# Reshaping an antibody Fv against phosphoribosylpyrophosphate synthetase

The target was phosphoribosylpyrophosphate synthetase from Marinilabiliaceae.

Target sequence: MDTLSEAINTLIKEGFDENFRATEECVEALSSKKKYAPDALTIVKSYRFEGPTDPADEMVCFAIKANDGIKGTLVMSFNSEHSQAIETIQKIPGRI

Starting Fv, numbered sequentially along each chain: VH: QVQLKESGPGLVAPSQSLSITCTVSGFSLTDHTVNWIRQPPGKGLEWLGMIGKGGGAAYNSALKSRLSITKDNSKSQVFLKMNSLQTDDTARYYCARGKSSEIGQGGLAYWGQGTLVTVSA VL: DIQMTQTTSSLSASLGDRVTISCRASHDVYGLLNWYQQKPDGTLKLLIYYADELLSGVPSRFSGSGSGTDYSLTISNLEQEDVATYFCQQDLQLPLTFGGGTKLEIK

Structure prediction before any mutation:
Amino acid sequence: MDTLSEAINTLIKEGFDENFRATEECVEALSSKKKYAPDALTIVKSYRFEGPTDPADEMVCFAIKANDGIKGTLVMSFNSEHSQAIETIQKIPGRI
Amino acid sequence: QVQLKESGPGLVAPSQSLSITCTVSGFSLTDHTVNWIRQPPGKGLEWLGMIGKGGGAAYNSALKSRLSITKDNSKSQVFLKMNSLQTDDTARYYCARGKSSEIGQGGLAYWGQGTLVTVSA
Amino acid sequence: DIQMTQTTSSLSASLGDRVTISCRASHDVYGLLNWYQQKPDGTLKLLIYYADELLSGVPSRFSGSGSGTDYSLTISNLEQEDVATYFCQQDLQLPLTFGGGTKLEIK
Repeated sequence: MDTLSEAINTLIKEGFDENFRATEECVEALSSKKKYAPDALTIVKSYRFEGPTDPADEMVCFAIKANDGIKGTLVMSFNSEHSQAIETIQKIPGRI
Repeated sequence: QVQLKESGPGLVAPSQSLSITCTVSGFSLTDHTVNWIRQPPGKGLEWLGMIGKGGGAAYNSALKSRLSITKDNSKSQVFLKMNSLQTDDTARYYCARGKSSEIGQGGLAYWGQGTLVTVSA
Repeated sequence: DIQMTQTTSSLSASLGDRVTISCRASHDVYGLLNWYQQKPDGTLKLLIYYADELLSGVPSRFSGSGSGTDYSLTISNLEQEDVATYFCQQDLQLPLTFGGGTKLEIK
């Protein structure tokens, strides 16, 4: 996968079509409005991409599977100015 | 076929500036990020920074005040400049490109042979 | 910054052995972990990316595993050409950081 858009499109074709967002308290599914505790989710695969103009604007795309069978992606930056949600993401177990 | 090759001064006096050129072939600098890594003799690898497809650079914060990375897309060349050299800057300097067109995707698949730079009085 | 630790700096093994090299990250790197081989002449090659994906052209006796903060490189059926130093590297965030390396020798 060469770009973030190509990665997301491939994951959607594989059934990862939900959009997840981490809050300080939980992980939310944006389409279904369902809220998940971090331990109800598994990071199945991860991809890191640089920003198109500034290589320091790195982004990570997580492919996530929920215990209820829902699959989706969570995209975020590990820029220090956006670290509030990182603690919640760090609680999500990886599968590898 | 993708190739990268470093060319540097060999020997440099302390307090002087280092300039190294990475010449690339088999790909366009407008499509790929190039990374700089160094290795002091007998020691491990240290990432110095990178220059992106659009010409923006990111640096290891430990060295940021002394480093400049630029490129000339039309010449297929990436330039590393390091100011205020000290003897502990003695290292083999490498340029490397990722597997894909974006940094961090698939690891650093293509490396130059490295060029040794010795900082000595 | 994410620190990468390879506590074994040197490892000696016999031809045909199965060897395992360990790497630990100071933070979860979510499988964004690469392995490199450095031959004695200084030549660097990518072996494994994304913790367990074998680069095309790398012998199948190399494999990677791990998750979270703990990762391993395994060489089955050790060959003379595998004499090298092996580095792990996290690919989650800048600065990119490497382990200190594990030098593999044939006894």

All structures and binding effects described here were predicted by computation, and none was measured.

## 1. Heavy-chain I103T

With heavy-chain I103T introduced, the predicted verdict for binding was essentially no change. The isoleucine, in CDR-H3, only grazed the target's Phe49, whereas threonine settled against that ring. Both side chains are β-branched, and the closer contact may have offset the loss of hydrophobic surface. The starting design remained the parent sequence.

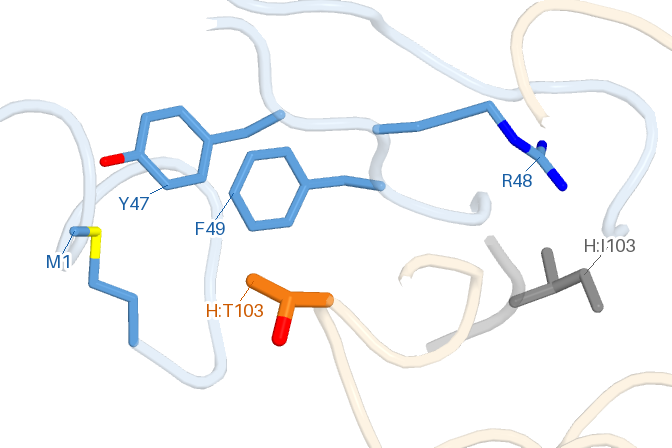
Heavy-chain I103T, with the old binder laid onto the new pose, the old side chain in gray, the new one in orange, and target Met1, Tyr47, Arg48 and Phe49 in blue. In every panel, a dashed line is a polar contact in that particular model; some don't hold up in repeat predictions, and the text doesn't count them.

## 2. Heavy-chain S101L

Against the parent sequence, heavy-chain S101L was predicted to make a far better binder. This CDR-H3 serine had brushed the target's Asp2, and the leucine found no lasting partner on the target, so direct contact did not explain the gain.

Elsewhere, heavy-chain Gln105 formed a main-chain hydrogen bond with the backbone of target Arg48, a strand residue, and light-chain Tyr50 also bonded to that backbone. Light-chain Leu32 met target Val60, while light-chain Leu94 lost its backbone hydrogen bond to target Glu58. The leucine may have acted indirectly, favoring a loop conformation that seated the Fv better along the strand. The swap was carried forward.

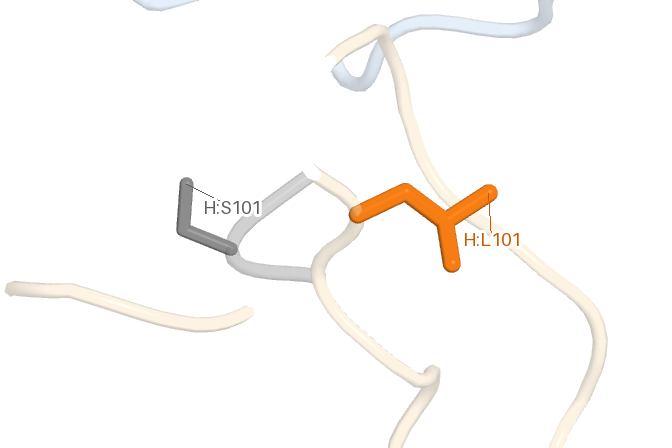
Heavy-chain S101L, with the old binder laid onto the new pose and no target residue near enough to be drawn.

## 3. Light-chain Q93G

Modelled binding moved downward after light-chain Q93G. The glutamine, in CDR-L3, had rested against Phe78 in a target loop, and glycine hardly reached it. Removing the side chain probably uncovered part of the ring and may have loosened CDR-L3. A new contact between heavy-chain Ala58 and target Pro55 did not make up the difference, and the mutant was dropped.

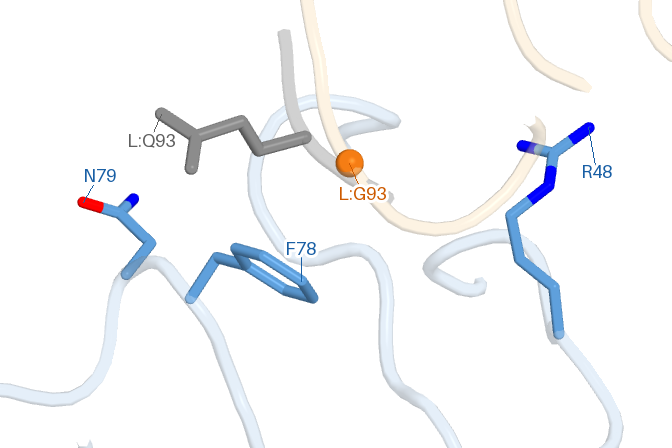
Light-chain Q93G, with target Arg48, Phe78 and Asn79.

## 4. Heavy-chain T33S

For heavy-chain T33S, the computed verdict was little change in binding. The CDR-H1 threonine hydrogen-bonded to target Glu50 through both its backbone and its side chain. Serine kept only the side-chain bond, while light-chain Asp52 gained a salt bridge to target Lys45. With the hydroxyl preserved, the threonine's methyl group appeared dispensable. The parent sequence stayed as it was.

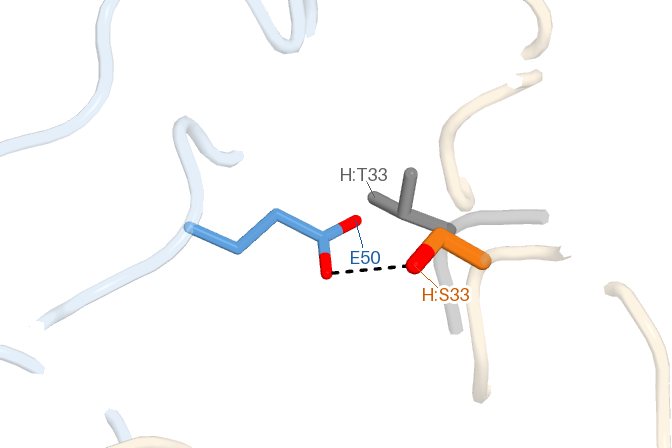
Heavy-chain T33S, with target Glu50.

## 5. Light-chain Q93Y

Light-chain Q93Y was predicted to leave the Fv about as good a binder as the parent sequence. Tyrosine lay against target Phe78 just as glutamine had. Taken with the glycine mutant, this suggested that a side chain was useful here, but that an aromatic ring offered no particular advantage. Glutamine was retained.

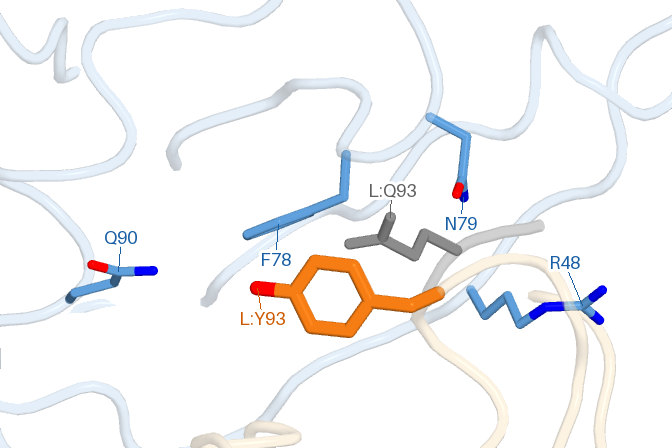
Light-chain Q93Y, with target Arg48, Phe78, Asn79 and Gln90.

## 6. Heavy-chain H32R and light-chain D91W

After heavy-chain H32R and light-chain D91W together, predicted binding fell steeply. In the parent sequence, heavy-chain His32 of CDR-H1 only skimmed target Glu50. Light-chain Asp91 of CDR-L3 was much more engaged, lying against target Arg48 and holding it with a salt bridge and a backbone hydrogen bond.

The mutant could not be placed reliably on the target, so there were no new contacts to interpret. Replacing the arginine's counter-charge with a bulky indole was a plausible cause, but neither swap was tested alone. Both were discarded.

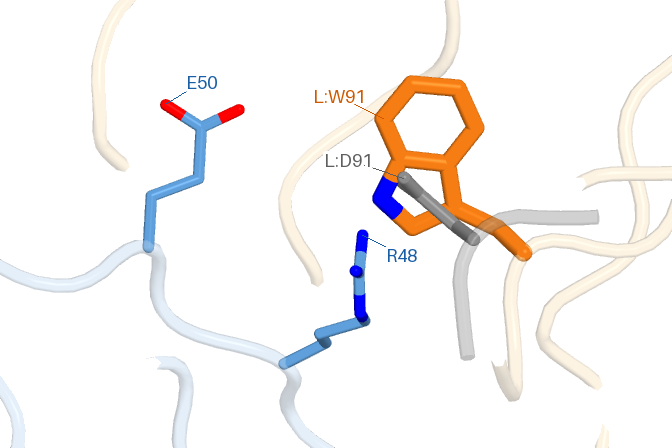
Light-chain D91W, with target Arg48 and Glu50.

## 7. Heavy-chain T33H and G98R

With heavy-chain T33H and G98R introduced, the predicted verdict was improved binding. Histidine kept the threonine's backbone hydrogen bond to target Glu50, exchanged the side-chain bond for one to the glutamate's main chain, and lay against Glu50, Asp54 and Glu58. In CDR-H3, where glycine had made no stable contact, arginine reached target Arg48 and Glu50. Heavy-chain Lys53 of CDR-H2 also gained hydrogen bonds to the backbones of target Gly51 and Thr53, and leaned on the latter.

The larger side chains seemed to fit this acidic loop better, and its negative charge may have eased the close approach of the two arginines. The credit could not be divided between the swaps, and both entered the parent sequence.

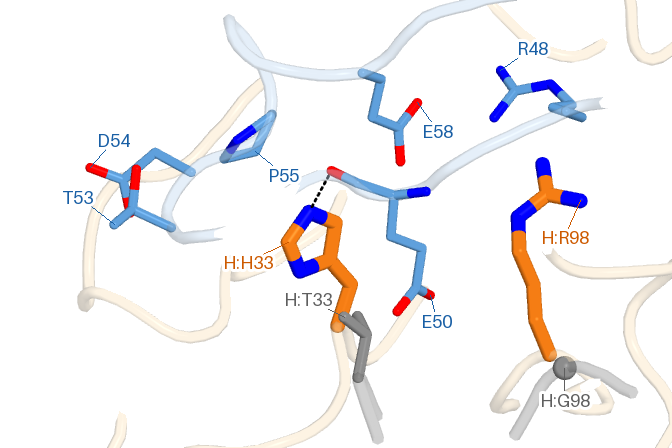
Heavy-chain T33H and G98R, with target Arg48, Glu50, Thr53, Asp54, Pro55 and Glu58.

## 8. Light-chain Q93L

Compared with the parent sequence, light-chain Q93L was predicted to give a better binder. Glutamine had contacted target Phe78, while leucine covered both Phe78 and the nearby strand residue Met76. Light-chain Leu92 also came onto Met76, although light-chain Glu53 lost its salt bridge to target Lys45. A compact, branched hydrocarbon probably suited this nonpolar patch better than an amide did. The swap was kept.

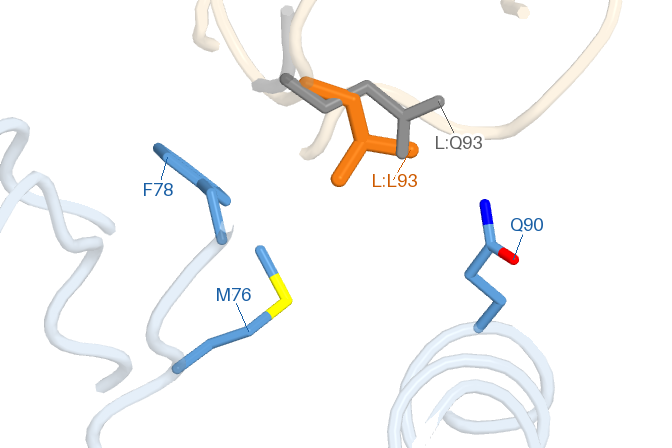
Light-chain Q93L, with target Met76, Phe78 and Gln90.

## 9. Heavy-chain H33S and G104N

Computed binding declined after heavy-chain H33S and G104N. Serine still hydrogen-bonded to target Glu50 but gave up the histidine's broad contact with Glu50, Asp54 and Glu58. In CDR-H3, the glycine had only grazed target Arg48 and Phe49, and asparagine now rested on Tyr47 and Phe49.

Heavy-chain Lys53 shifted onto target Pro52, losing its salt bridge to Glu50 and its close fit against Glu50 and Thr53. Heavy-chain Gln105 gained contact with target Phe49, and light-chain Leu92 gained a backbone hydrogen bond to target Arg48. Losses at the acidic loop may have outweighed gains along the strand, though either swap could have been responsible. Neither was kept.

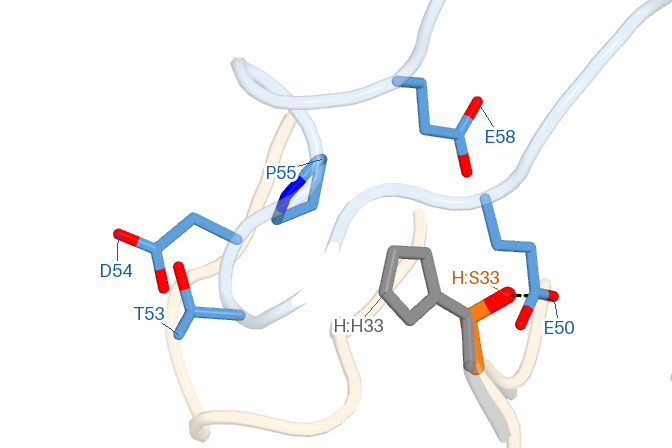
Heavy-chain H33S, with target Glu50, Thr53, Asp54, Pro55 and Glu58.

## 10. Heavy-chain S100R

For heavy-chain S100R, the modelled verdict was an improvement in binding. Neither serine nor arginine made a persistent target contact from this CDR-H3 position, so the contacts left the result unexplained. Longer-range attraction to the target's acidic residues, or an effect on loop shape, was possible but conjectural. This mutant became the parent sequence.

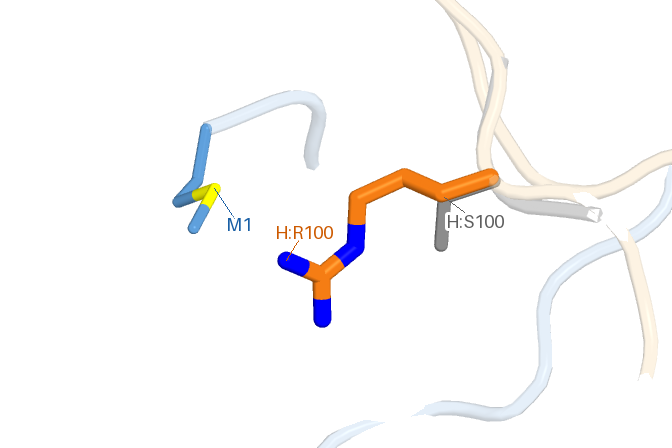
Heavy-chain S100R, with target Met1.

## 11. Heavy-chain I103N

Heavy-chain I103N was predicted to make a far poorer binder than the parent sequence. By this stage the isoleucine nestled between the target's helical Ala7 and Thr10 and its strand residues Tyr47 and Phe49. Asparagine made only glancing contact with Thr3, Glu6, Ala7 and the two aromatics. Elsewhere, light-chain Ser67 lost its hydrogen bond to the backbone of target Arg95, and light-chain Leu93 regained a lapsed contact with target Phe78.

A polar amide is costly to bury and probably fitted poorly in this largely hydrophobic site. Threonine had been tolerated here, but in the starting design, where the isoleucine was scarcely engaged. Isoleucine stayed.

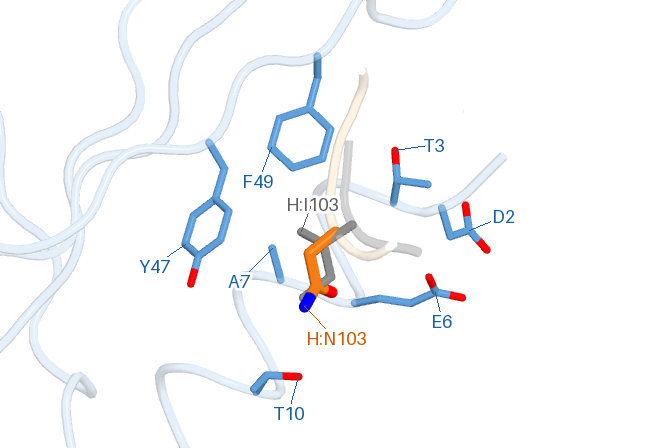
Heavy-chain I103N, with target Asp2, Thr3, Glu6, Ala7, Thr10, Tyr47 and Phe49.

## 12. Light-chain L93Y

Relative to the parent sequence, modelled binding went down after light-chain L93Y. Leucine in this background contacted target Met76, and tyrosine reached both Met76 and Phe78, yet heavy-chain Arg98 lost its contact with target Arg48. The larger ring may have disturbed the seating of the Fv even while touching more of the patch. That agreed with tyrosine having merely matched glutamine earlier, and leucine was retained.

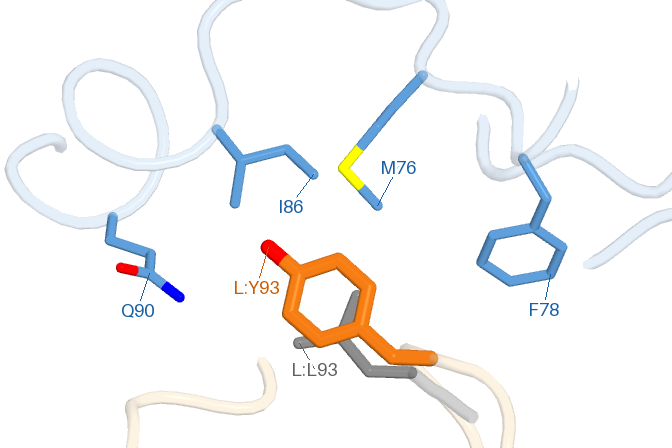
Light-chain L93Y, with target Met76, Phe78, Ile86 and Gln90.

## 13. Heavy-chain I103P and light-chain L93M

With heavy-chain I103P and light-chain L93M introduced, the predicted verdict was impaired binding. Proline lost the isoleucine's contacts with target Ala7 and Thr10 and only brushed Tyr47 and Phe49. Methionine lay on target Phe78 where leucine had lain on Met76, and light-chain Leu94 came away from Phe78. Underfilling the site between helix and strand was a likely contributor, given the asparagine mutant, but the two effects were not separated. The parent sequence stood.

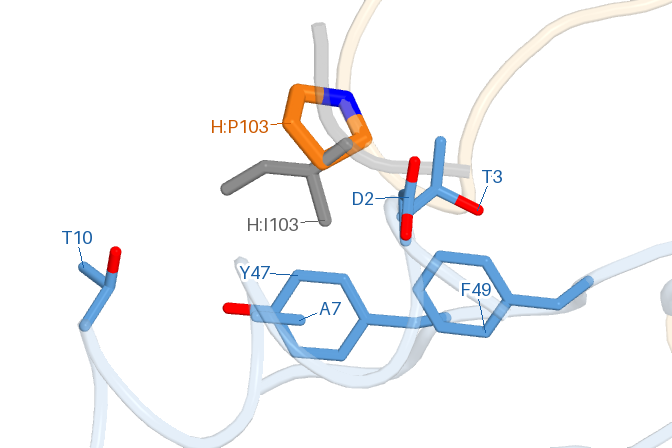
Heavy-chain I103P, with target Asp2, Thr3, Ala7, Thr10, Tyr47 and Phe49.

## 14. Heavy-chain A57P

Heavy-chain A57P was predicted to leave the binder essentially unchanged. Alanine and proline alike made only marginal contact with target Pro55. CDR-H2 apparently accommodated the more rigid residue without profiting from it, and the swap was not adopted.

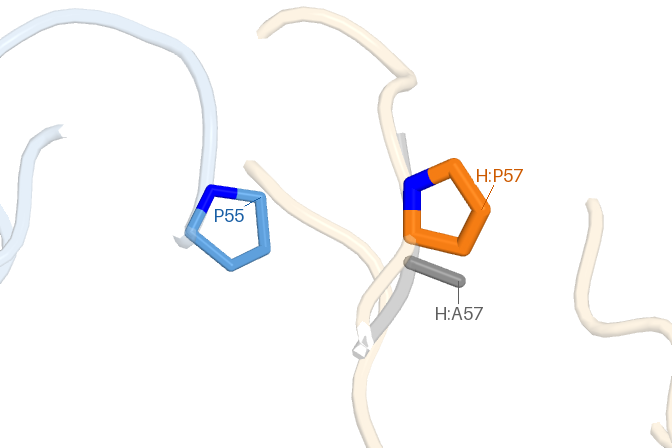
Heavy-chain A57P, with target Pro55.

## 15. Heavy-chain G56N

Computed binding moved neither clearly up nor down after heavy-chain G56N. The CDR-H2 glycine had hydrogen-bonded to target Asp54 through its backbone. Asparagine used its side chain instead and rested against the aspartate, while light-chain Tyr50 lost contact with target Tyr47. The exchange appeared roughly even, and glycine remained.

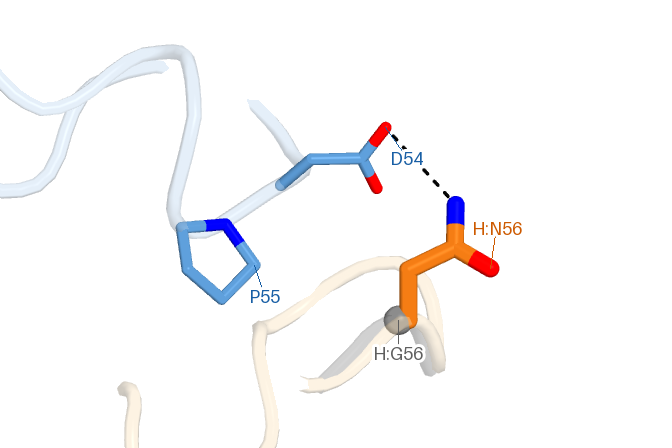
Heavy-chain G56N, with target Asp54 and Pro55.

## The final design

The best design was mutant 10, which carried heavy-chain T33H, G98R, S100R and S101L together with light-chain Q93L. It was predicted to bind far better than the starting Fv, and its interface was modelled with confidence.

Final sequence: VH: QVQLKESGPGLVAPSQSLSITCTVSGFSLTDHHVNWIRQPPGKGLEWLGMIGKGGGAAYNSALKSRLSITKDNSKSQVFLKMNSLQTDDTARYYCARRKRLEIGQGGLAYWGQGTLVTVSA VL: DIQMTQTTSSLSASLGDRVTISCRASHDVYGLLNWYQQKPDGTLKLLIYYADELLSGVPSRFSGSGSGTDYSLTISNLEQEDVATYFCQQDLLLPLTFGGGTKLEIK

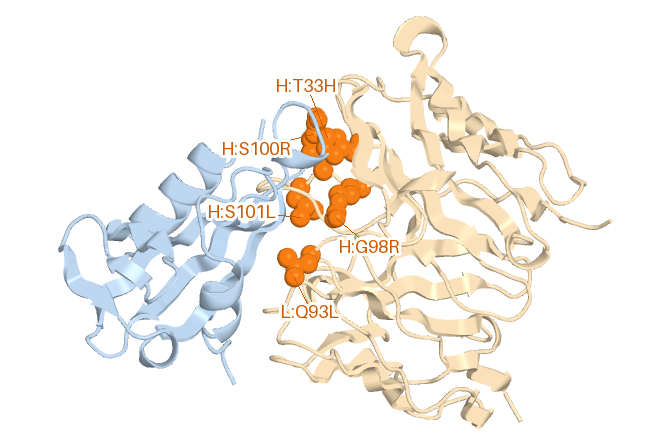
The whole final complex, with the target in pale blue, the binder in pale orange, and side chains that differ from the start as orange spheres.

## What this target wants from a binder

The predictions favored a polar core around the target's Arg48 and Glu50. Light-chain Asp91 paired with Arg48, while heavy-chain Gln105 and light-chain Tyr50 bonded to its backbone. The acidic loop beginning at Glu50 was best served by heavy-chain His33 and Arg98 together, supported by a salt bridge from heavy-chain Lys53 and backbone hydrogen bonds from the CDR-H2 glycines.

Around that core, they favored branched aliphatic side chains: isoleucine at heavy-chain 103, between the target's helix and strand, and leucine at light-chain 93, with its neighboring leucines, over target Met76 and Phe78. Light-chain Tyr30, never varied, added contact with target Ile43 and Phe62 and hydrogen bonds to nearby backbone. Heavy-chain Arg100 and Leu101 were preferred despite having no stable target contact.

The predictions argued against asparagine at heavy-chain 103 and against glycine or tyrosine in place of light-chain Leu93. Less certainly, because the swaps came in pairs, they also disfavored proline at heavy-chain 103 and the loss of light-chain Asp91 or heavy-chain His33.